The target was an S1 motif domain-containing protein from Gammaproteobacteria.

Target sequence: MRDIIGKGGATIRGISEQTSATVDIDDSGLVKIYGQDKDSCQAALKMIEEITAEAEIGKIYEGTVARIVDFGAFVTFLPGVDGLVHISQIADERVEKVTDYLSEGQKIQVVVLDVDQRGRVKLSIKEVKNAQQPA

Starting nanobody, numbered sequentially along the chain: QVQLQESGGGLVQPGGSLRLSCAASGRTDNISYMSWFRQAPGKEREFVATADLVDGETFYADSVQGRFTVSRDNAKNTVYLQMNSLKPEDTAVYYCAIAALGGSRTYDFYWGQGTQVTVSS

Computed backbone of the complex, before any changes:
Amino acid sequence: MRDIIGKGGATIRGISEQTSATVDIDDSGLVKIYGQDKDSCQAALKMIEEITAEAEIGKIYEGTVARIVDFGAFVTFLPGVDGLVHISQIADERVEKVTDYLSEGQKIQVVVLDVDQRGRVKLSIKEVKNAQQPA
Amino acid sequence: QVQLQESGGGLVQPGGSLRLSCAASGRTDNISYMSWFRQAPGKEREFVATADLVDGETFYADSVQGRFTVSRDNAKNTVYLQMNSLKPEDTAVYYCAIAALGGSRTYDFYWGQGTQVTVSS
Repeated sequence: MRDIIGKGGATIRGISEQTSATVDIDDSGLVKIYGQDKDSCQAALKMIEEITAEAEIGKIYEGTVARIVDFGAFVTFLPGVDGLVHISQIADERVEKVTDYLSEGQKIQVVVLDVDQRGRVKLSIKEVKNAQQPA
Repeated sequence: QVQLQESGGGLVQPGGSLRLSCAASGRTDNISYMSWFRQAPGKEREFVATADLVDGETFYADSVQGRFTVSRDNAKNTVYLQMNSLKPEDTAVYYCAIAALGGSRTYDFYWGQGTQVTVSS
């Protein structure tokens, strides 16, 4: 909720302007959406859901490689959210150089392995195949 | 904003030891990783070691594994690189770098100015 309000005085106005809906957030964190029709309200709801999305362990995302370092790649996988793909998580075989497999700006699928107590997200490329299989 | 100050470089004989320090100041509560890189004359900058400041894991380049150790002083927001069994090939400018998780939940990267290490007879 703070991300909607704190970053998003401008973000809330942008949603309202794009969707023609009014967005209100009360002190309990309940989001109220008022619009002329169902389509306006659903568009505003979708935009709010994207801004407030949290990383879910085990879920697959399409991410963009934001930065490559020698021990892995930082990947933007939700709006405004980066996680780390450790070099051991890139492929089943040994990866000697991250740049042999990944480039900055590349779109890739990743799965969330863990979210730590500071909100850091650990991602995997190689484990995507396991997350796609039925439990 | 974060400022980084490296110290501890110098001239040392082969087989000797040095301890580098990287002190972070400014906003330090969101630093996730502190890393050491080095660049020898005429070479590309190369990774040396990283400390994960949240869970305490450390990572090392193969070329320094077993000789260099990263440690931290939580009270001072300082990371150390203990360099033992130094070789002439370790001669380089050593840089501290950090990855900080910002309020937008993306990482910002900051670099220090470097400290010279020379290993020579």

All structures and effects on binding were predicted by computation, and none was measured.

## Step 1: Ser104 and Arg105

Asparagine in place of Ser104 and phenylalanine in place of Arg105, both in the binder's CDR3, were together predicted to be harmless, though no improvement. Ser104 had only grazed the target. Arg105 had formed a salt bridge with target Glu54, rested against Val81 and hydrogen-bonded to the backbones of Ala53 and Asp82. The variant could not be placed reliably, leaving this tolerance unexplained, and the starting design remained the current lead.

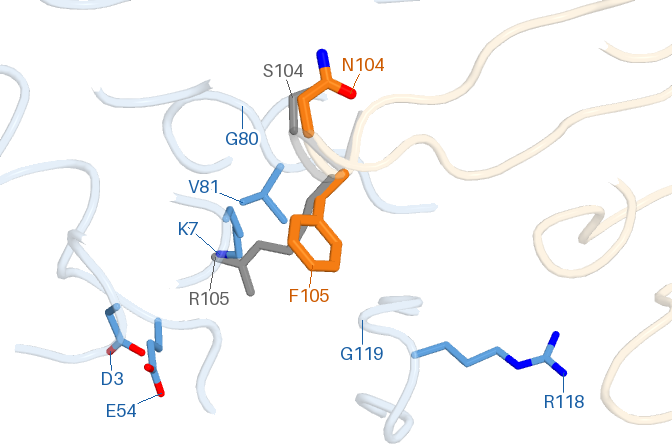
Asparagine in place of Ser104 and phenylalanine in place of Arg105, with old side chains gray, new ones orange, and target residues, including Glu54, Gly80 and Val81, blue. The close-ups each come from a single predicted structure, whose polar contacts are dashed; the text follows the consensus of the predictions, so the two can differ.

## Step 2: Tyr107

With arginine in place of Tyr107 in CDR3, the nanobody was less likely to bind, by the model. The tyrosine had lain against target Phe74 and Asp82, with a backbone hydrogen bond to the latter. Arginine's position was uncertain, but a flexible, charged chain may have been a poor replacement for a ring beside Phe74.

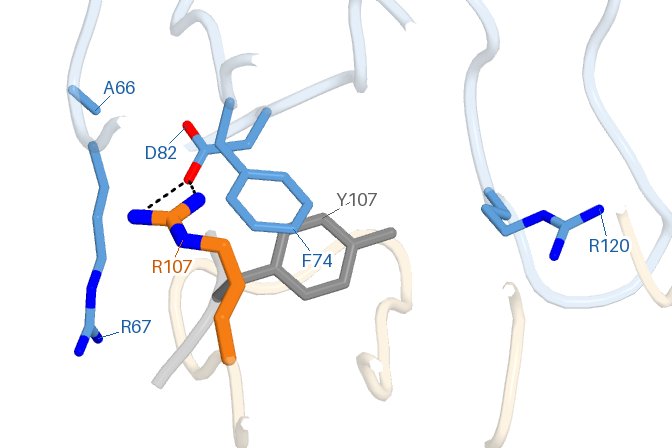
Arginine in place of Tyr107, with target Arg67, Phe74 and Asp82.

## Step 3: Tyr33

Serine in place of Tyr33 in CDR1 was predicted to destabilize the complex. Tyrosine had covered target Phe74 and Leu84 while hydrogen-bonding to Arg120. No dependable structure emerged, but serine, despite its hydroxyl, was probably too short to do both jobs.

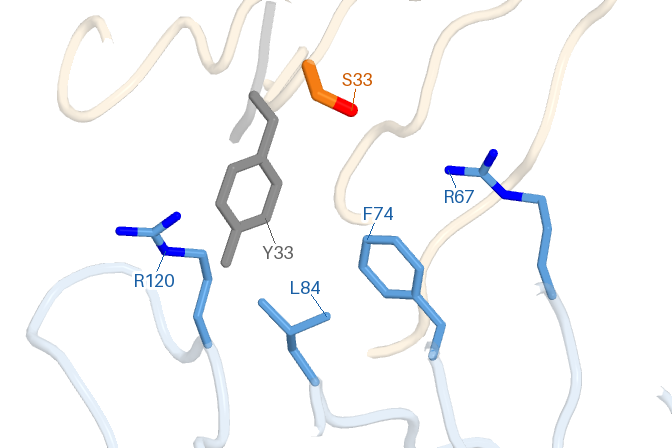
Serine in place of Tyr33, with target Phe74, Leu84 and Arg120.

## Step 4: Asp52 and Arg105

Leucine in place of Asp52 in CDR2, combined with isoleucine in place of Arg105, was predicted to be harmful. The original residues had formed salt bridges with target Arg120 and Glu54, respectively, which hydrocarbon side chains cannot do. The new arrangement was uncertain, and either substitution could have been responsible.

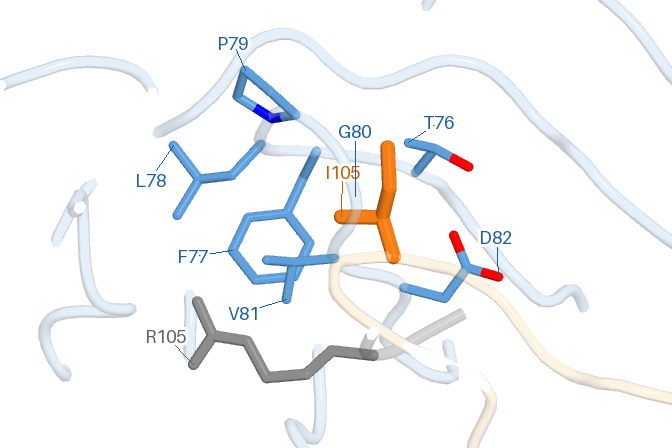
Isoleucine in place of Arg105, overlaid on the earlier pose, with target Gly80, Val81 and Asp82.

## Step 5: Ile31

Phenylalanine in place of Ile31 in CDR1 was predicted to be helpful, and the variant became the current lead. Isoleucine had made a backbone hydrogen bond to target Arg118, which phenylalanine only brushed. Elsewhere, binder Arg105 gained a salt bridge with target Asp3, while binder Asp55 lost its bridge with target Arg120. These exchanges did not clearly explain the gain.

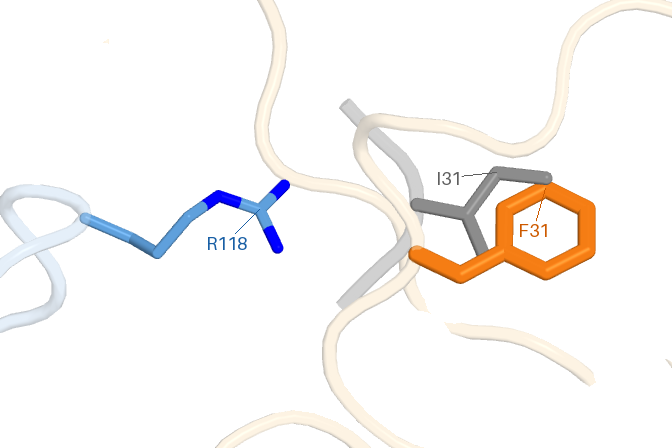
Phenylalanine in place of Ile31, with target Arg118.

## Step 6: Arg105

Valine in place of Arg105 made binding less likely, by the model. It preserved the contact with target Val81 and the backbone hydrogen bond with Asp82, but lost the salt bridge to Asp3. Charge may therefore have helped here, although step 1 suggested that it was not always essential.

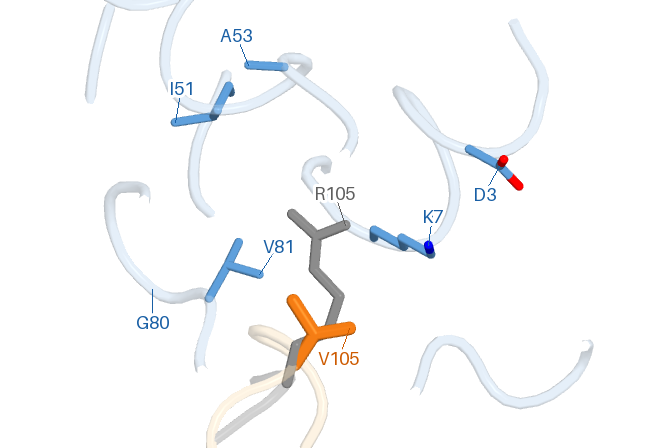
Valine in place of Arg105, with target Asp3 and Val81.

## Step 7: Asp29 and Arg105

Leucine in place of Asp29 in CDR1 and tyrosine in place of Arg105 were jointly predicted to destabilize the complex. The backbone of Asp29 had hydrogen-bonded to target Arg118, and Arg105 had paired with target Asp3. Losing the positive charge may again have mattered, but without a trustworthy structure or separate substitutions the cause stayed open.

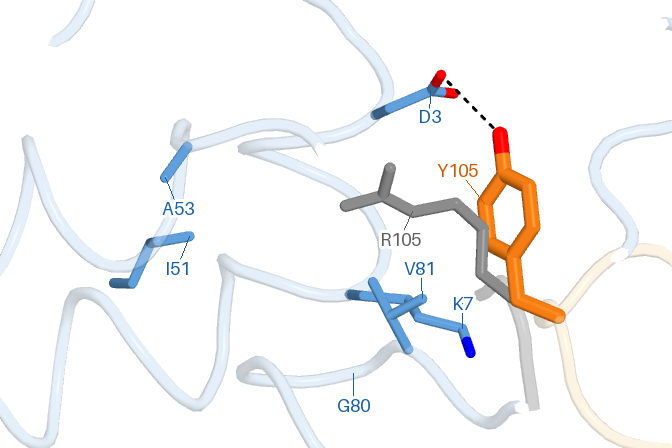
Tyrosine in place of Arg105, with target Asp3, Gly80 and Val81.

## Step 8: Thr50 and Gly103

Valine in place of Thr50 in CDR2, with proline in place of Gly103 in CDR3, was predicted to stabilize the complex greatly. Both entered the current lead. Like threonine, valine sat against target Phe71, but it carried a methyl instead of a hydroxyl, plausibly a better match for that nonpolar ring. Position 103 had no lasting target contact before or after, though proline may have stiffened the loop.

Elsewhere, binder Phe59 gained contact with target Ser88, while target Arg94 gained packing from binder Asp62 and a hydrogen bond to the backbone of binder Tyr60. This step alone could not divide the credit.

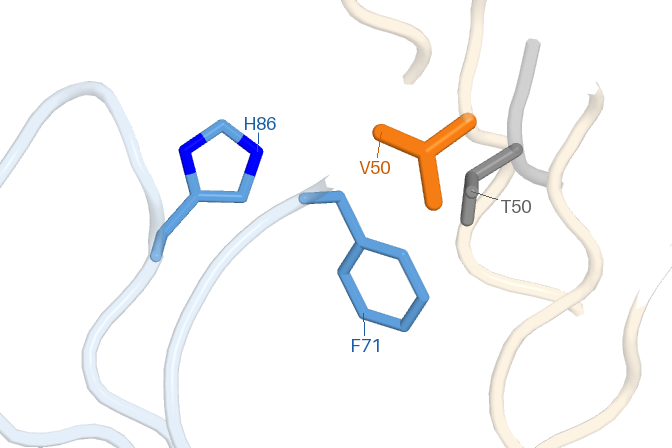
Valine in place of Thr50, with target Phe71 and His86.

## Step 9: Asn30 and Phe109

With glycine in place of Asn30 in CDR1 and tyrosine in place of Phe109 in CDR3, the nanobody was more likely to bind, by the model. Both were carried forward. Neither residue at position 30 engaged the target consistently. Tyr109 kept the ring's contacts with target Arg67 and Val69, gave up Phe74 and added a hydrogen bond to Asp70, as did binder Ser35.

These bonds may have outweighed the loss of contacts from binder Asp29, Tyr33 and Arg45 to target Arg118, Phe74 and Asp70, respectively, although the glycine could also have contributed.

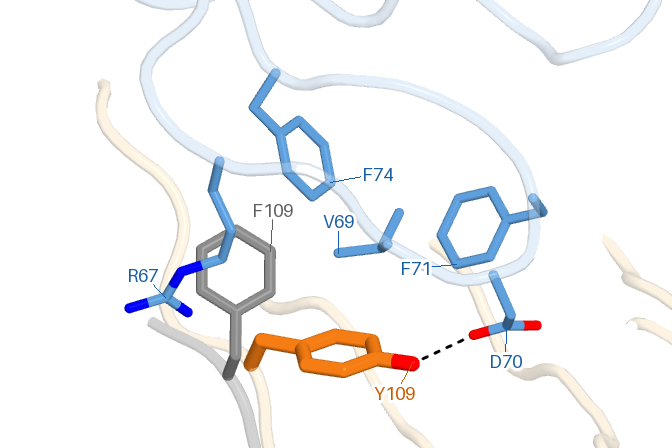
Tyrosine in place of Phe109, with target Arg67, Val69, Asp70 and Phe74.

## Step 10: Tyr109

Asparagine in place of Tyr109 was predicted to be very harmful. The shorter side chain maintained neither the packing against target Arg67 and Val69 nor the bond to Asp70. Hydrogen bonds from binder Ser35 to target Asp70 and from binder Tyr33 to target Arg120 also disappeared, and new contacts by binder Ser32 and Tyr107 did not compensate. Polarity without the ring's reach was apparently insufficient.

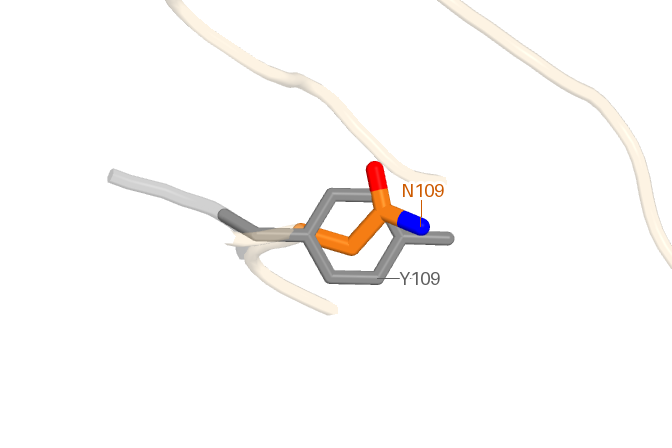
Asparagine in place of Tyr109, with the earlier binder overlaid on the new pose and no target residue near enough to draw.

## Step 11: Ser32 and Ser35

Valine in place of Ser32 and threonine in place of Ser35, both in CDR1, left the nanobody far less likely to bind, by the model. Position 32 traded a backbone hydrogen bond to target Arg120 for packing against it. Thr35 still touched target Phe71, but both it and binder Tyr109 lacked the earlier hydrogen bonds to target Asp70. Branching at either position may have disturbed this geometry, at a cost that salt bridges regained by binder Arg45 and Asp55 did not repay.

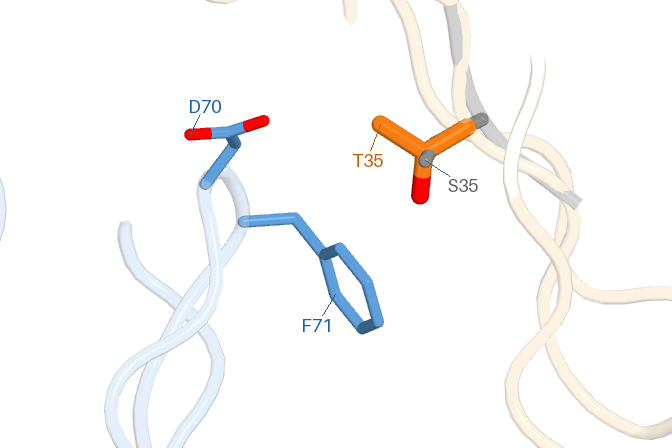
Threonine in place of Ser35, with target Asp70 and Phe71 and the earlier binder overlaid on the new pose.

## Step 12: Tyr33

Glutamate in place of Tyr33 was predicted to destabilize the complex severely. In the current lead, tyrosine lay against target Phe71 and Leu84 and hydrogen-bonded to Arg120. Glutamate might have seemed a natural partner for that arginine, but it yielded no reliable structure. As with serine, losing the ring beside nonpolar residues was a plausible cause.

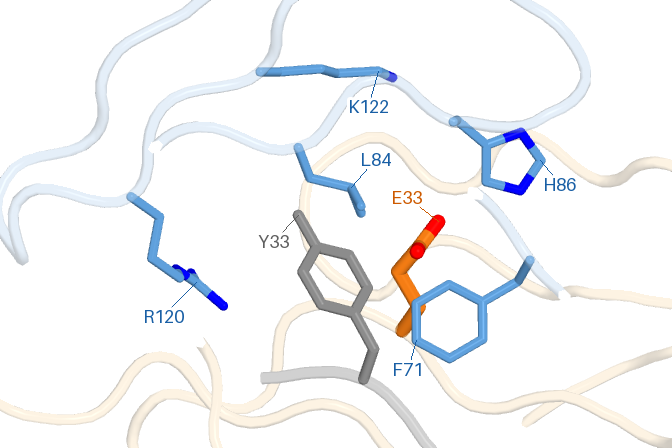
Glutamate in place of Tyr33, with target Phe71, Leu84 and Arg120.

## Step 13: Tyr33 and Val54

Aspartate in place of Tyr33, alongside threonine in place of Val54 in CDR2, was predicted to be highly harmful. Val54 had rested against target Arg118 and Arg120. The new contacts were uncertain and the effects inseparable, but the result agreed with the earlier losses of the Tyr33 ring.

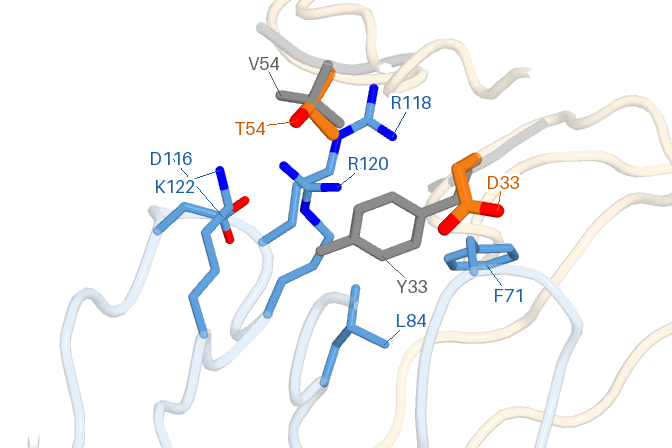
Aspartate in place of Tyr33 and threonine in place of Val54, overlaid on the earlier pose, with target Phe71, Leu84, Arg118 and Arg120.

## Step 14: Phe59 and Arg105

Tyrosine in place of both Phe59 in CDR2 and Arg105 made binding much less likely, by the model. Tyr59 retained contact with target His86 and Ile87 but lost Ser88. Tyr105 kept the backbone bond with target Asp82 but lost the packing against Val81. Arg105 had no salt bridge in the current lead, so a broken ion pair could not be blamed. Binder Ser35 and Tyr109 again lost their bonds to target Asp70, suggesting a wider disturbance.

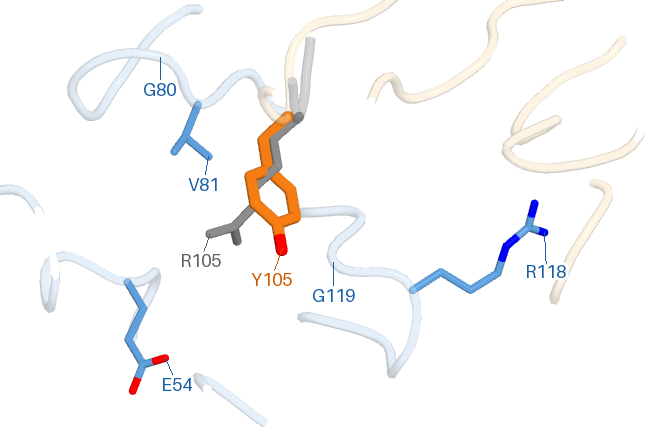
Tyrosine in place of Arg105, with target Glu54, Gly80 and Val81.

## Step 15: Val50

Threonine in place of Val50 was predicted to be strongly destabilizing. It still met target Phe71, but binder Ser35, Phe59 and Tyr60 lost contacts with target Asp70, Ser88 and Arg94, respectively, while binder Tyr33 regained target Phe74. Because Pro103 remained, this reversal isolated the value of valine, whose nonpolar surface probably helped seat the surrounding interface.

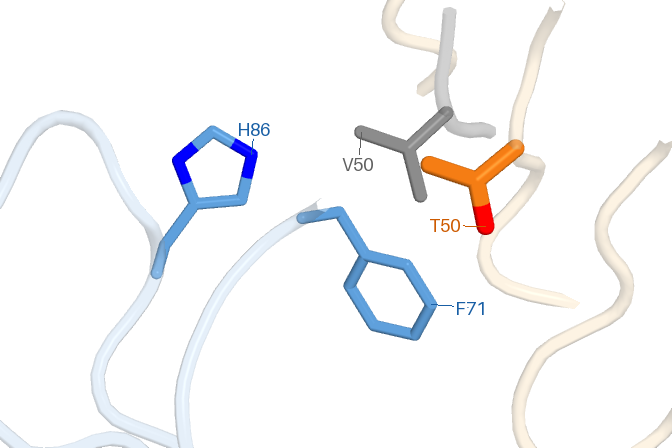
Threonine in place of Val50, with target Phe71 and His86.

## What the predictions favored

The best design was the lead from step 9, carrying Gly30, Phe31, Val50, Pro103 and Tyr109. By the model, it was far more likely to bind than the starting nanobody.

Final sequence: QVQLQESGGGLVQPGGSLRLSCAASGRTDGFSYMSWFRQAPGKEREFVAVADLVDGETFYADSVQGRFTVSRDNAKNTVYLQMNSLKPEDTAVYYCAIAALGPSRTYDYYWGQGTQVTVSS

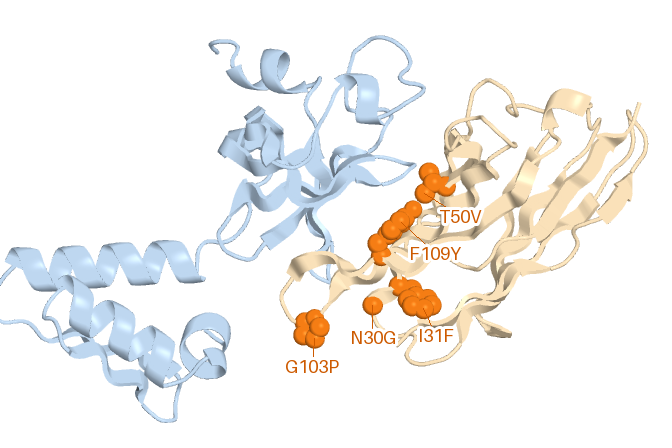
The final complex, with the target pale blue, the binder pale orange and side chains that differ from the start as orange spheres.

The predictions favored nonpolar cover for target Phe71, Phe74 and Leu84, supplied by binder rings at Tyr33, Phe47 and Tyr107 and by a small hydrophobic side chain at position 50. They also favored hydroxyls from binder Ser35 and Tyr109 directed at target Asp70. Around this center, the best design kept acidic Asp52 and Asp55 facing the target's Arg120 and Lys122 patch, Phe59 against target His86, Ile87 and Ser88, and Arg105 beside target Val81.

The clearest things to avoid, by the model, were small polar or charged replacements for the interface tyrosines, threonine at position 50 and valine at position 105. Even conservative substitutions fared poorly when the hydrogen bonding to target Asp70 was lost with them.